Fitting a helical minibinder to a cupin

A proline sits in a loop between a glycine and an aspartate, offering a small nonpolar surface in acidic surroundings. It belongs to our target, a cupin from Alphaproteobacteria.

Target sequence: MKSAKTNLDFHAIDTVGGFEPRPGGVDGITQKIFGDDMDPAARRGSRTRLLRMDPGCETPEAHAHDYFEELYILEGDLIIIDGPDDERRFEAPSYARRAPGAMHGPVRTETGCLMLEFARYDDADTGGT

Starting binder: SYEEIERKIEKNRERQERGVKSILEEREYYLSIPGLTEEERQNFIDFSEMNLELLAKQGEKFFKAIEKQLEELEKSQ

Folding the sequences together gives this model.
């Protein structure tokens, strides 16, 4: 559900409670939205959210998005599945950036994973390296 | 071991089934947005179809890797 992007001063965040399901989401992955005015139909807007993967959770798919995305692992682990015996494990702190059209997934976690996500349209050509 | 190979084949199939379901559910979610233009609607369909193709390619890649392991196991017998 979209939320207004008004001014929001520094405040403590609860990284344990208050997570909610994602629309069309995968079991075991929940979110806490800080700001979201994404409009996929118009290809405009941005989203900042926390994503929490429950221990043992695995995303079901390799896929691409049409928006620019950055991910920061804040707690736990993320395992990139490149093949049946080809896995790469990352723990906090870790960072990933995905340009529009970049493939990702599947991934899993052993102990659970808390990530900060920024997603946006209109920033794909910023040259952000 | 043949048991490990069987488990990998089944896991690959499960990933494919879950991936297809997830992509189609996401597609339904986006196509249900009120007021879509025909271009916007087609964009969601095209992206969904691209992701189904990418998922299938991953499944084939993983299956080929498992198949090679089976061949190596059979040669070691």
């Amino acid at each position: 559900m979209k939320s207004a992007k008004t001014n929001l001063d520094f405040h403590a965040i609860d990284t344990v409670g208050g997570f909610e399901p994602r629309p069309g989401g995968v079991d075991g992955i929940t979110q806490k939205i800080f700001g979201d005015d994404m409009d996929p139909a118009a290809r405009r807007g941005s989203r900042t959210r926390l994503l929490r993967m429950d221990p043992g959770c695995e995303t079901p798919e390799a896929h691409a998005h049409d928006y620019f995305e950055e991910l920061y692992i804040l707690e736990g682990d993320l395992i990139i599945i490149d093949g049946p015996d080809d896995e790469r494990r990352f723990e906090a702190p870790s960072y990933a950036r995905r340009a529009p059209g970049a493939m990702h997934g599947p991934v899993r976690t052993e102990t659970g994973c808390l990530m900060l996500e920024f997603a946006r349209y209109d920033d794909a050509d910023t040259g952000g390296t | 071991s043949y048991e490990e190979i069987e488990r990998k084949i089944e896991k690959n199939r499960e990933r494919q089934e879950r991936g297809v379901k997830s992509i189609l559910e996401e597609r339904e979610y986006y196509l249900s947005i009120p007021g879509l233009t025909e271009e916007e609607r087609q964009n969601f369909i095209d992206f969904s179809e691209m992701n189904l193709e990418l998922l299938a390619k991953q499944g084939e890649k993983f299956f080929k890797a498992i198949e090679k392991q089976l061949e190596e196991l059979e040669k070691s017998q």

The structures and all effects on binding described here come from calculation, not experiment.

The binder has 77 residues and meets the target with two helices. The first faces the target's E58, P60 and E61. The second runs from P40 past H63 to that proline, P84. Each candidate makes two swaps in the template, the best design so far. Swapped residues are always the binder's, and the partners they touch are the target's.

We begin with I23F and F44L. I23, in the first helix, grazes E61, while F44, in the second, rests on P40 and A41. Computed binding goes down sharply. The model cannot place this binder reliably, so we have no contacts to explain why.

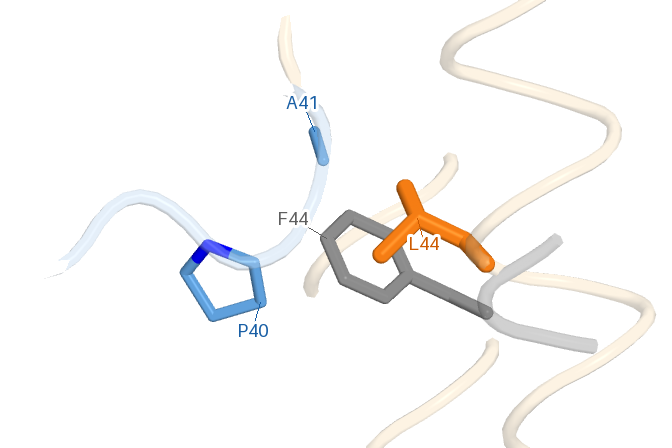
F44L beside target P40 and A41, with the old side chain gray, the new one orange and target residues blue. These views use one predicted model apiece and draw its polar contacts as dashes; only those that persist from model to model count as bonds in the text.

Next come K11L and F62W. K11, in the first helix, forms a salt bridge with E58, and F62, in the second, covers I81 through P84. The pair is predicted to strengthen binding and becomes the template. L11 has no lasting partner, but W62 keeps the old contacts and adds P106. The larger ring plausibly fills this surface better, although we cannot separate the two swaps.

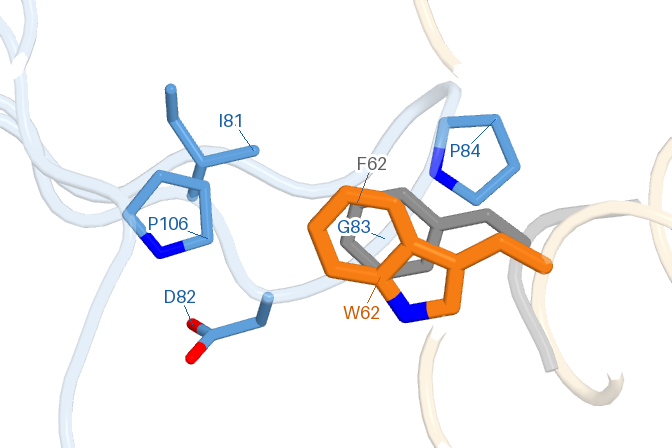
F62W with target I81, D82, G83, P84 and P106.

Now consider N51M with W62F. N51, midway along the second helix, touches H63 and hydrogen-bonds to the A64 backbone; W62 spans I81 through P84 and P106. This candidate scores far below the template. Methionine touches H63 and A64 without the hydrogen bond, and phenylalanine misses both prolines. Either loss could matter.

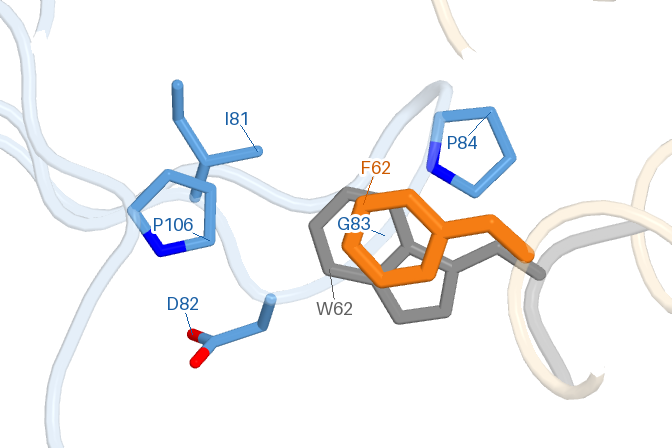
W62F against target I81 through P84 and P106.

F44L and W62F shrink the residues lying on P40 and A41 and on the P84 loop. The calculation disfavors them. L44 keeps both partners and F62 holds P106, but P84 slips away, as does the hydrogen bond from binder Q58 to G105. A smaller ring may seat this end less well.

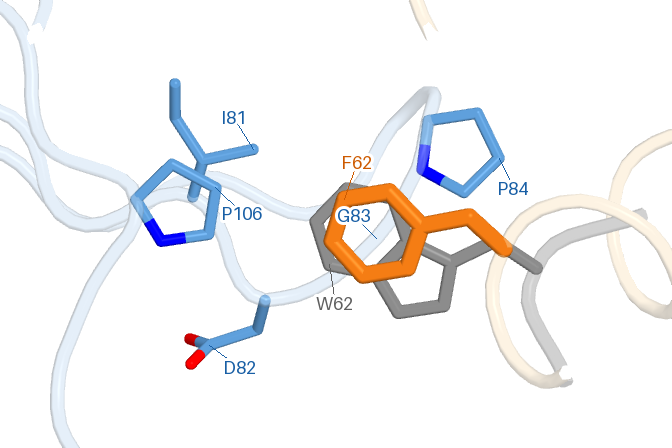
W62F with target I81, D82, G83, P84 and P106.

E26Y changes a first-helix residue with no steady partner, and W62L replaces the ring on the P84 loop. Binding is predicted to be much weaker. No dependable structure emerges, so we can only suspect that leucine covers too little.

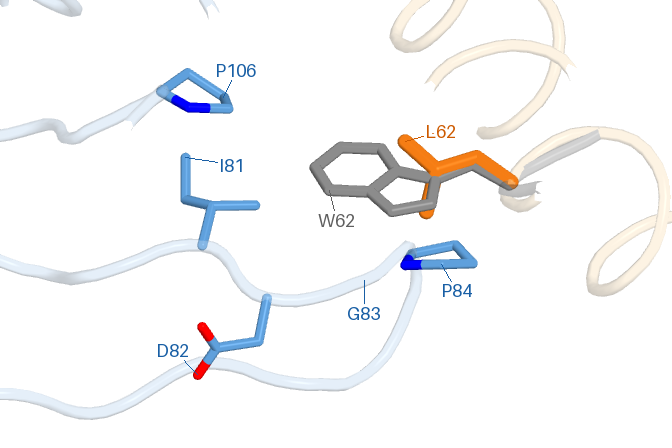
W62L laid onto the template's pose, with target I81 through P84 and P106.

We turn to E26W and F44Y, at the unengaged glutamate and the ring on P40 and A41. Computed binding goes down. W26 only brushes G24 and E61, Y44 loses A41, and binder Y30 leaves P40. The added bulk seems to buy little while loosening this patch.

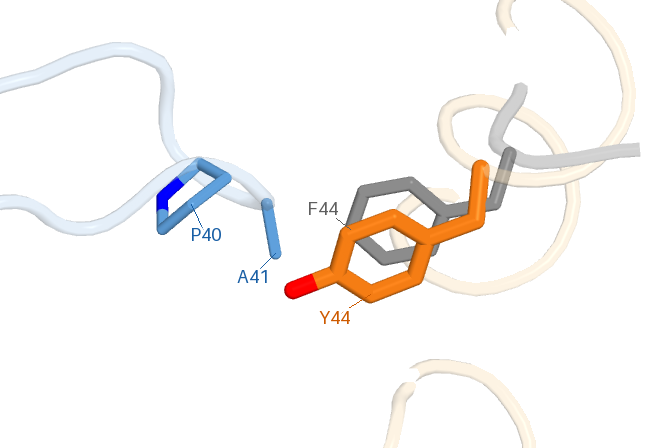
F44Y near target P40 and A41.

R18N replaces a first-helix arginine that pairs with E58 and leans on P60, and F44V replaces the ring over P40 and A41. The candidate is predicted to bind more weakly. N18 loses the salt bridge and hardly reaches P60, while V44 keeps only A41. Both are probably too short.

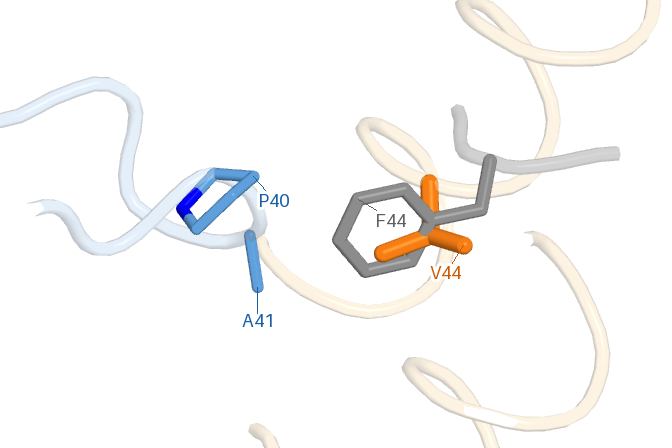
F44V near target P40 and A41.

Take K8S with W62Q. K8, early in the first helix, forms a salt bridge with D85, beside the stretch that W62 covers. This pair scores far below the template. The binder's position is too uncertain to read contacts, though losing a charge and a ring at the same loop is a plausible cause.

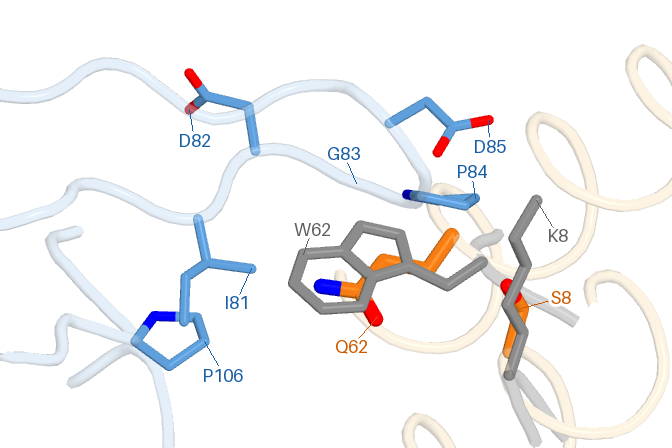
W62Q and K8S with target I81 through D85 and P106.

K8V and R18T replace the partners of D85 and E58. Computed binding falls steeply. V8 touches P84 and T18 touches P60, but both salt bridges are gone. Here, nonpolar contact appears to be a poor substitute for paired charges.

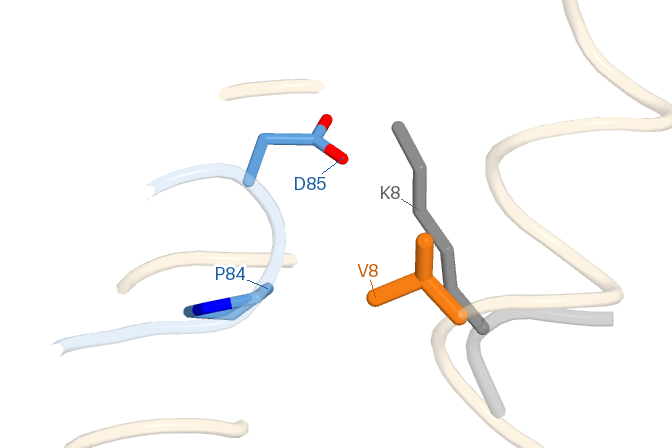
K8V beside target P84 and D85.

Then we have R15F and Q58M. R15, in the first helix, lies against I81 and pairs with target E58; Q58, in the second, hydrogen-bonds to the G105 backbone. The calculation strongly disfavors the pair. F15 touches E58, P60, I81 and P106, and M58 meets A62 and P106. That broad contact apparently cannot repay the lost polar interactions.

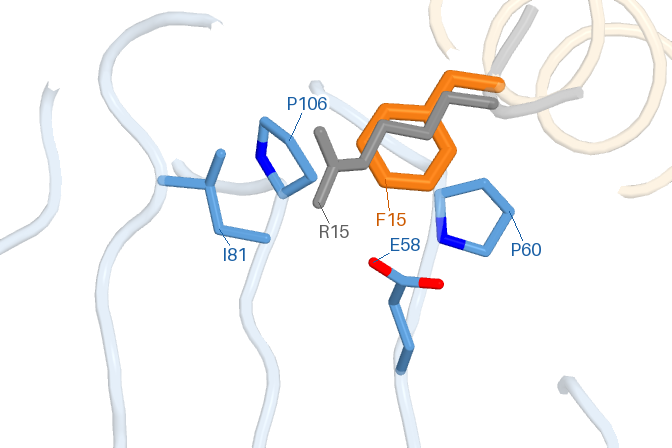
R15F among target E58, P60, I81 and P106.

R15L and W62L put leucines in place of the arginine on E58 and I81 and the tryptophan on the P84 loop. They are predicted to weaken binding greatly. The model settles on no reliable arrangement, as with the earlier leucine at 62, but the arginine's loss may contribute too.

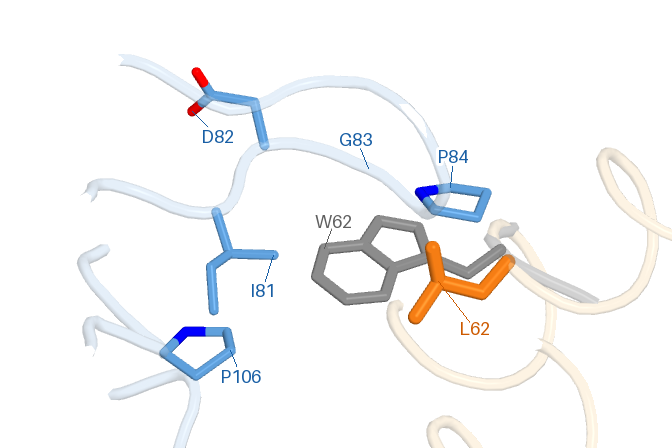
W62L superimposed on the template's pose, with target I81 through P84 and P106.

In the second helix, F47Y changes the ring on A64 and H65, and L54M changes the leucine on M103. Computed binding stays about level, and we keep the template. Y47 hydrogen-bonds to the backbone from A64 through D66, and M54 still meets M103. The new bonds bring no evident gain, perhaps because water already satisfies that backbone.

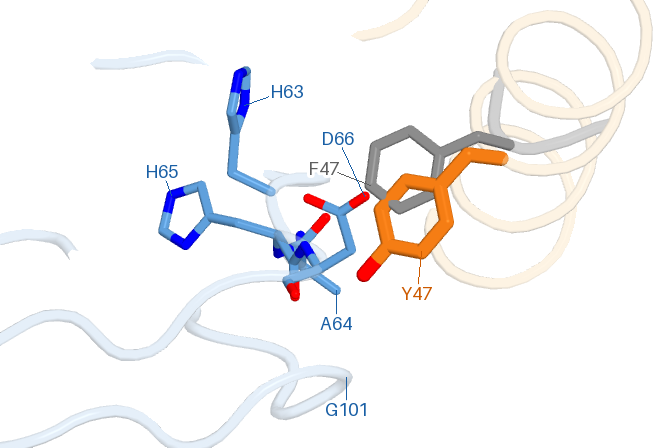
F47Y with target H63 through D66 and G101.

E26L alters the unpartnered glutamate, while Q58A removes the amide bonded to G105. The result scores far below the template. L26 skims P23 and G24, A58 scarcely reaches A62 and M103, and binder W62 loses P106. Glutamine may help position the neighboring tryptophan.

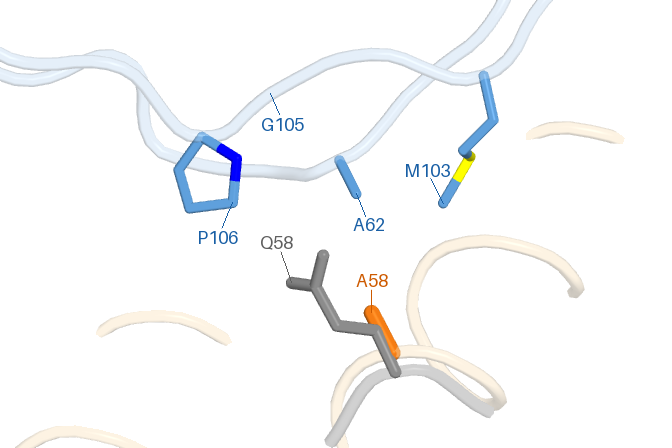
Q58A with target A62, M103, G105 and P106.

Now come E25R and L55H. E25, in the first helix, has no steady contact, and L55, in the second, just grazes A62. This candidate is predicted to bind more tightly, and we carry both swaps forward. R25 lies along G24, hydrogen-bonds to the G25 backbone and forms a salt bridge with D27. H55 rests on E61 and hydrogen-bonds to the A62 backbone. Two underused positions gain complementary partners, which likely explains the shared gain.

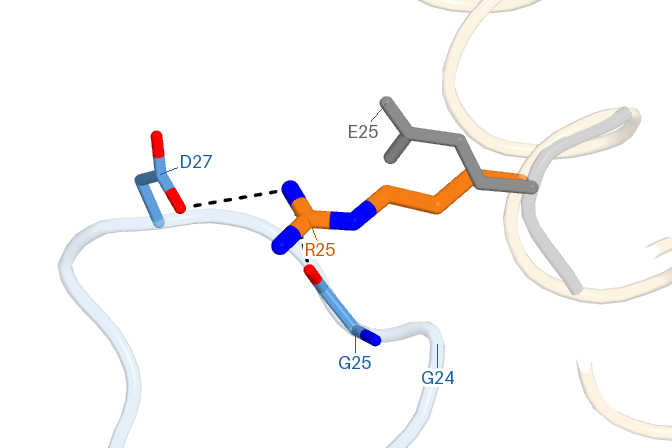
E25R beside target G24, G25 and D27.

N51L and H55L replace the residues bonded to the backbone at A64 and A62. Computed binding goes down. The leucines still touch A64 and E61, respectively, but cannot make those hydrogen bonds. This stretch of target seems to prefer polar partners.

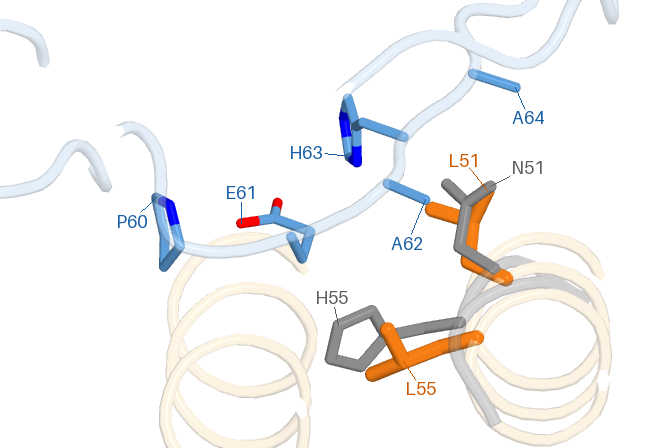
H55L and N51L along target P60 through A64.

Consider K8N, at the lysine paired with D85, and N51R, at the asparagine on H63 and A64. Predicted binding weakens markedly. N8 touches P84 and hydrogen-bonds to D85, but lacks the charge. R51 pairs with E61 and bonds to H63 while giving up A64. The new interactions apparently do not compensate, and several first-helix contacts shift too.

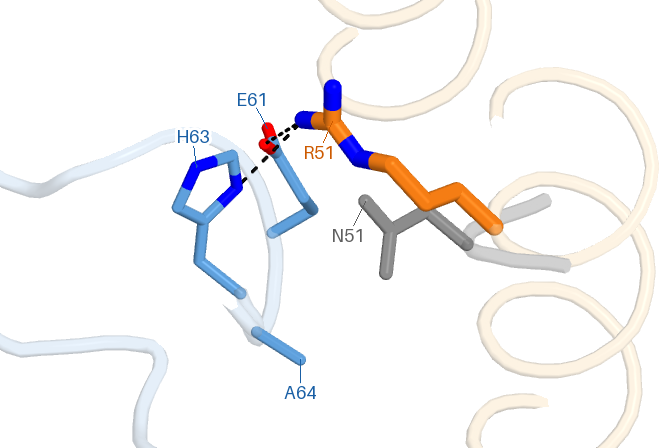
N51R with target E61, H63 and A64.

M50I changes a second-helix residue that grazes A64, and N51L changes its neighbor, bonded to that residue's backbone. The calculation disfavors this candidate. I50 finds no steady partner, and L51 touches A64 without the bond. Every replacement at 51 has lost that hydrogen bond, which suggests it matters, though none comes alone.

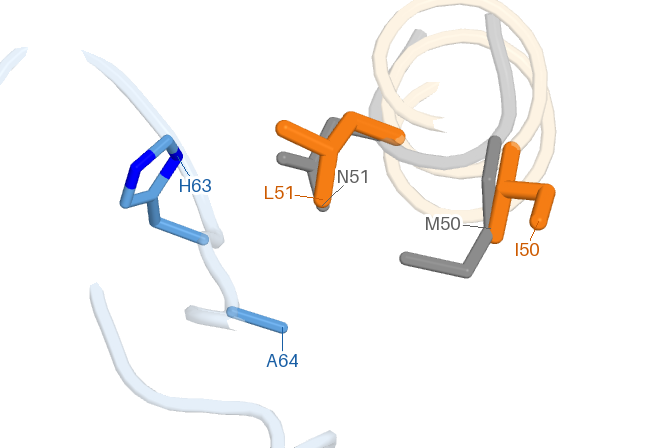
N51L and M50I near target H63 and A64.

E26Q and N43Q alter residues in light contact with target G24 and R43, respectively. Computed binding is essentially unchanged, so the template stands. Q26 hydrogen-bonds to E61 and Q43 lies against R43. The contacts do not explain why these additions make so little difference.

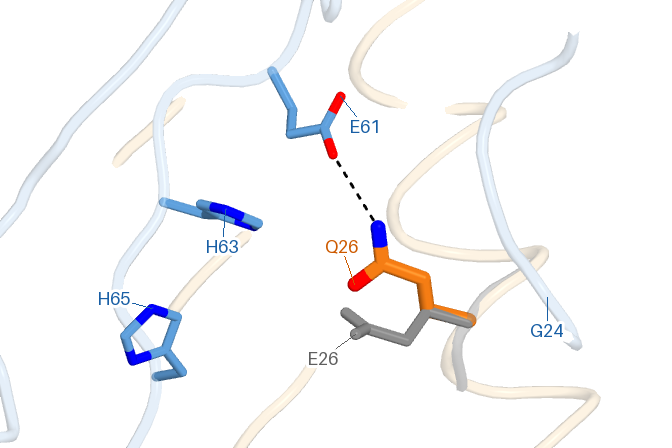
E26Q with target G24, E61, H63 and H65.

L36F changes a residue in the binder's connecting loop that brushes A41, and L54F changes the leucine on M103. The pair scores below the template. F36 covers P40 and A41, and F54 reaches A62 as well as M103, but binder F44 loses A41. The new rings may displace contacts that already fit.

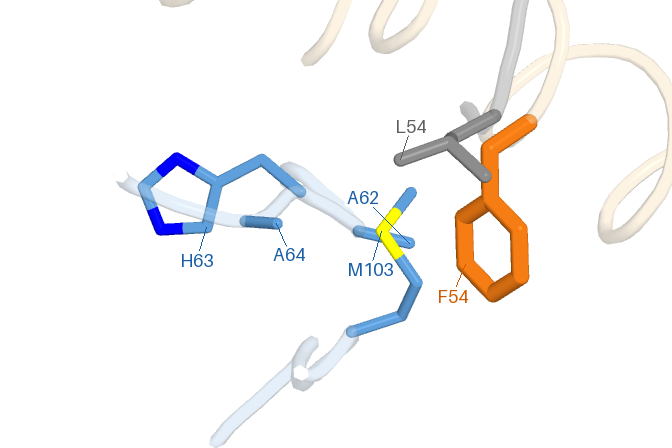
L54F with target A62, H63, A64 and M103.

The best design overall therefore carries K11L, E25R, L55H and F62W. It scores far above the start, with a confidently modelled interface.

Final binder: SYEEIERKIELNRERQERGVKSILREREYYLSIPGLTEEERQNFIDFSEMNLELHAKQGEKWFKAIEKQLEELEKSQ

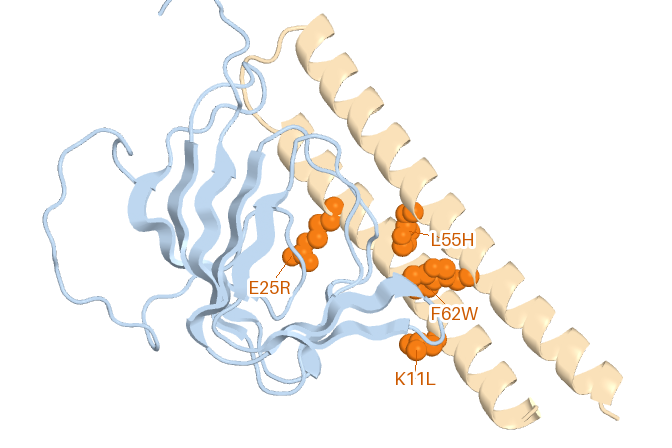
The final complex, with the target pale blue, the binder pale orange and side chains changed from the start as orange spheres.

So what does this target want? The predictions favor long, positive side chains facing its acids: K8 for D85, R15 and R18 for E58, and R25 for D27. They favor a broad ring, W62, across I81 through P84 and P106, and F44 on P40 and A41. Between these patches, they favor polar residues, with N51 and H55 bonding to the target's backbone and Q58 beside A62. Positions 47 and 54 accept tyrosine and methionine together with little computed change.

Because the swaps come in pairs, these preferences are inferences. Still, the calculations argue against shrinking the ring at 62, adding bulk at 26, 36 or 54, and trading the charges at 8, 15 and 18 or the backbone hydrogen bonds for nonpolar contact.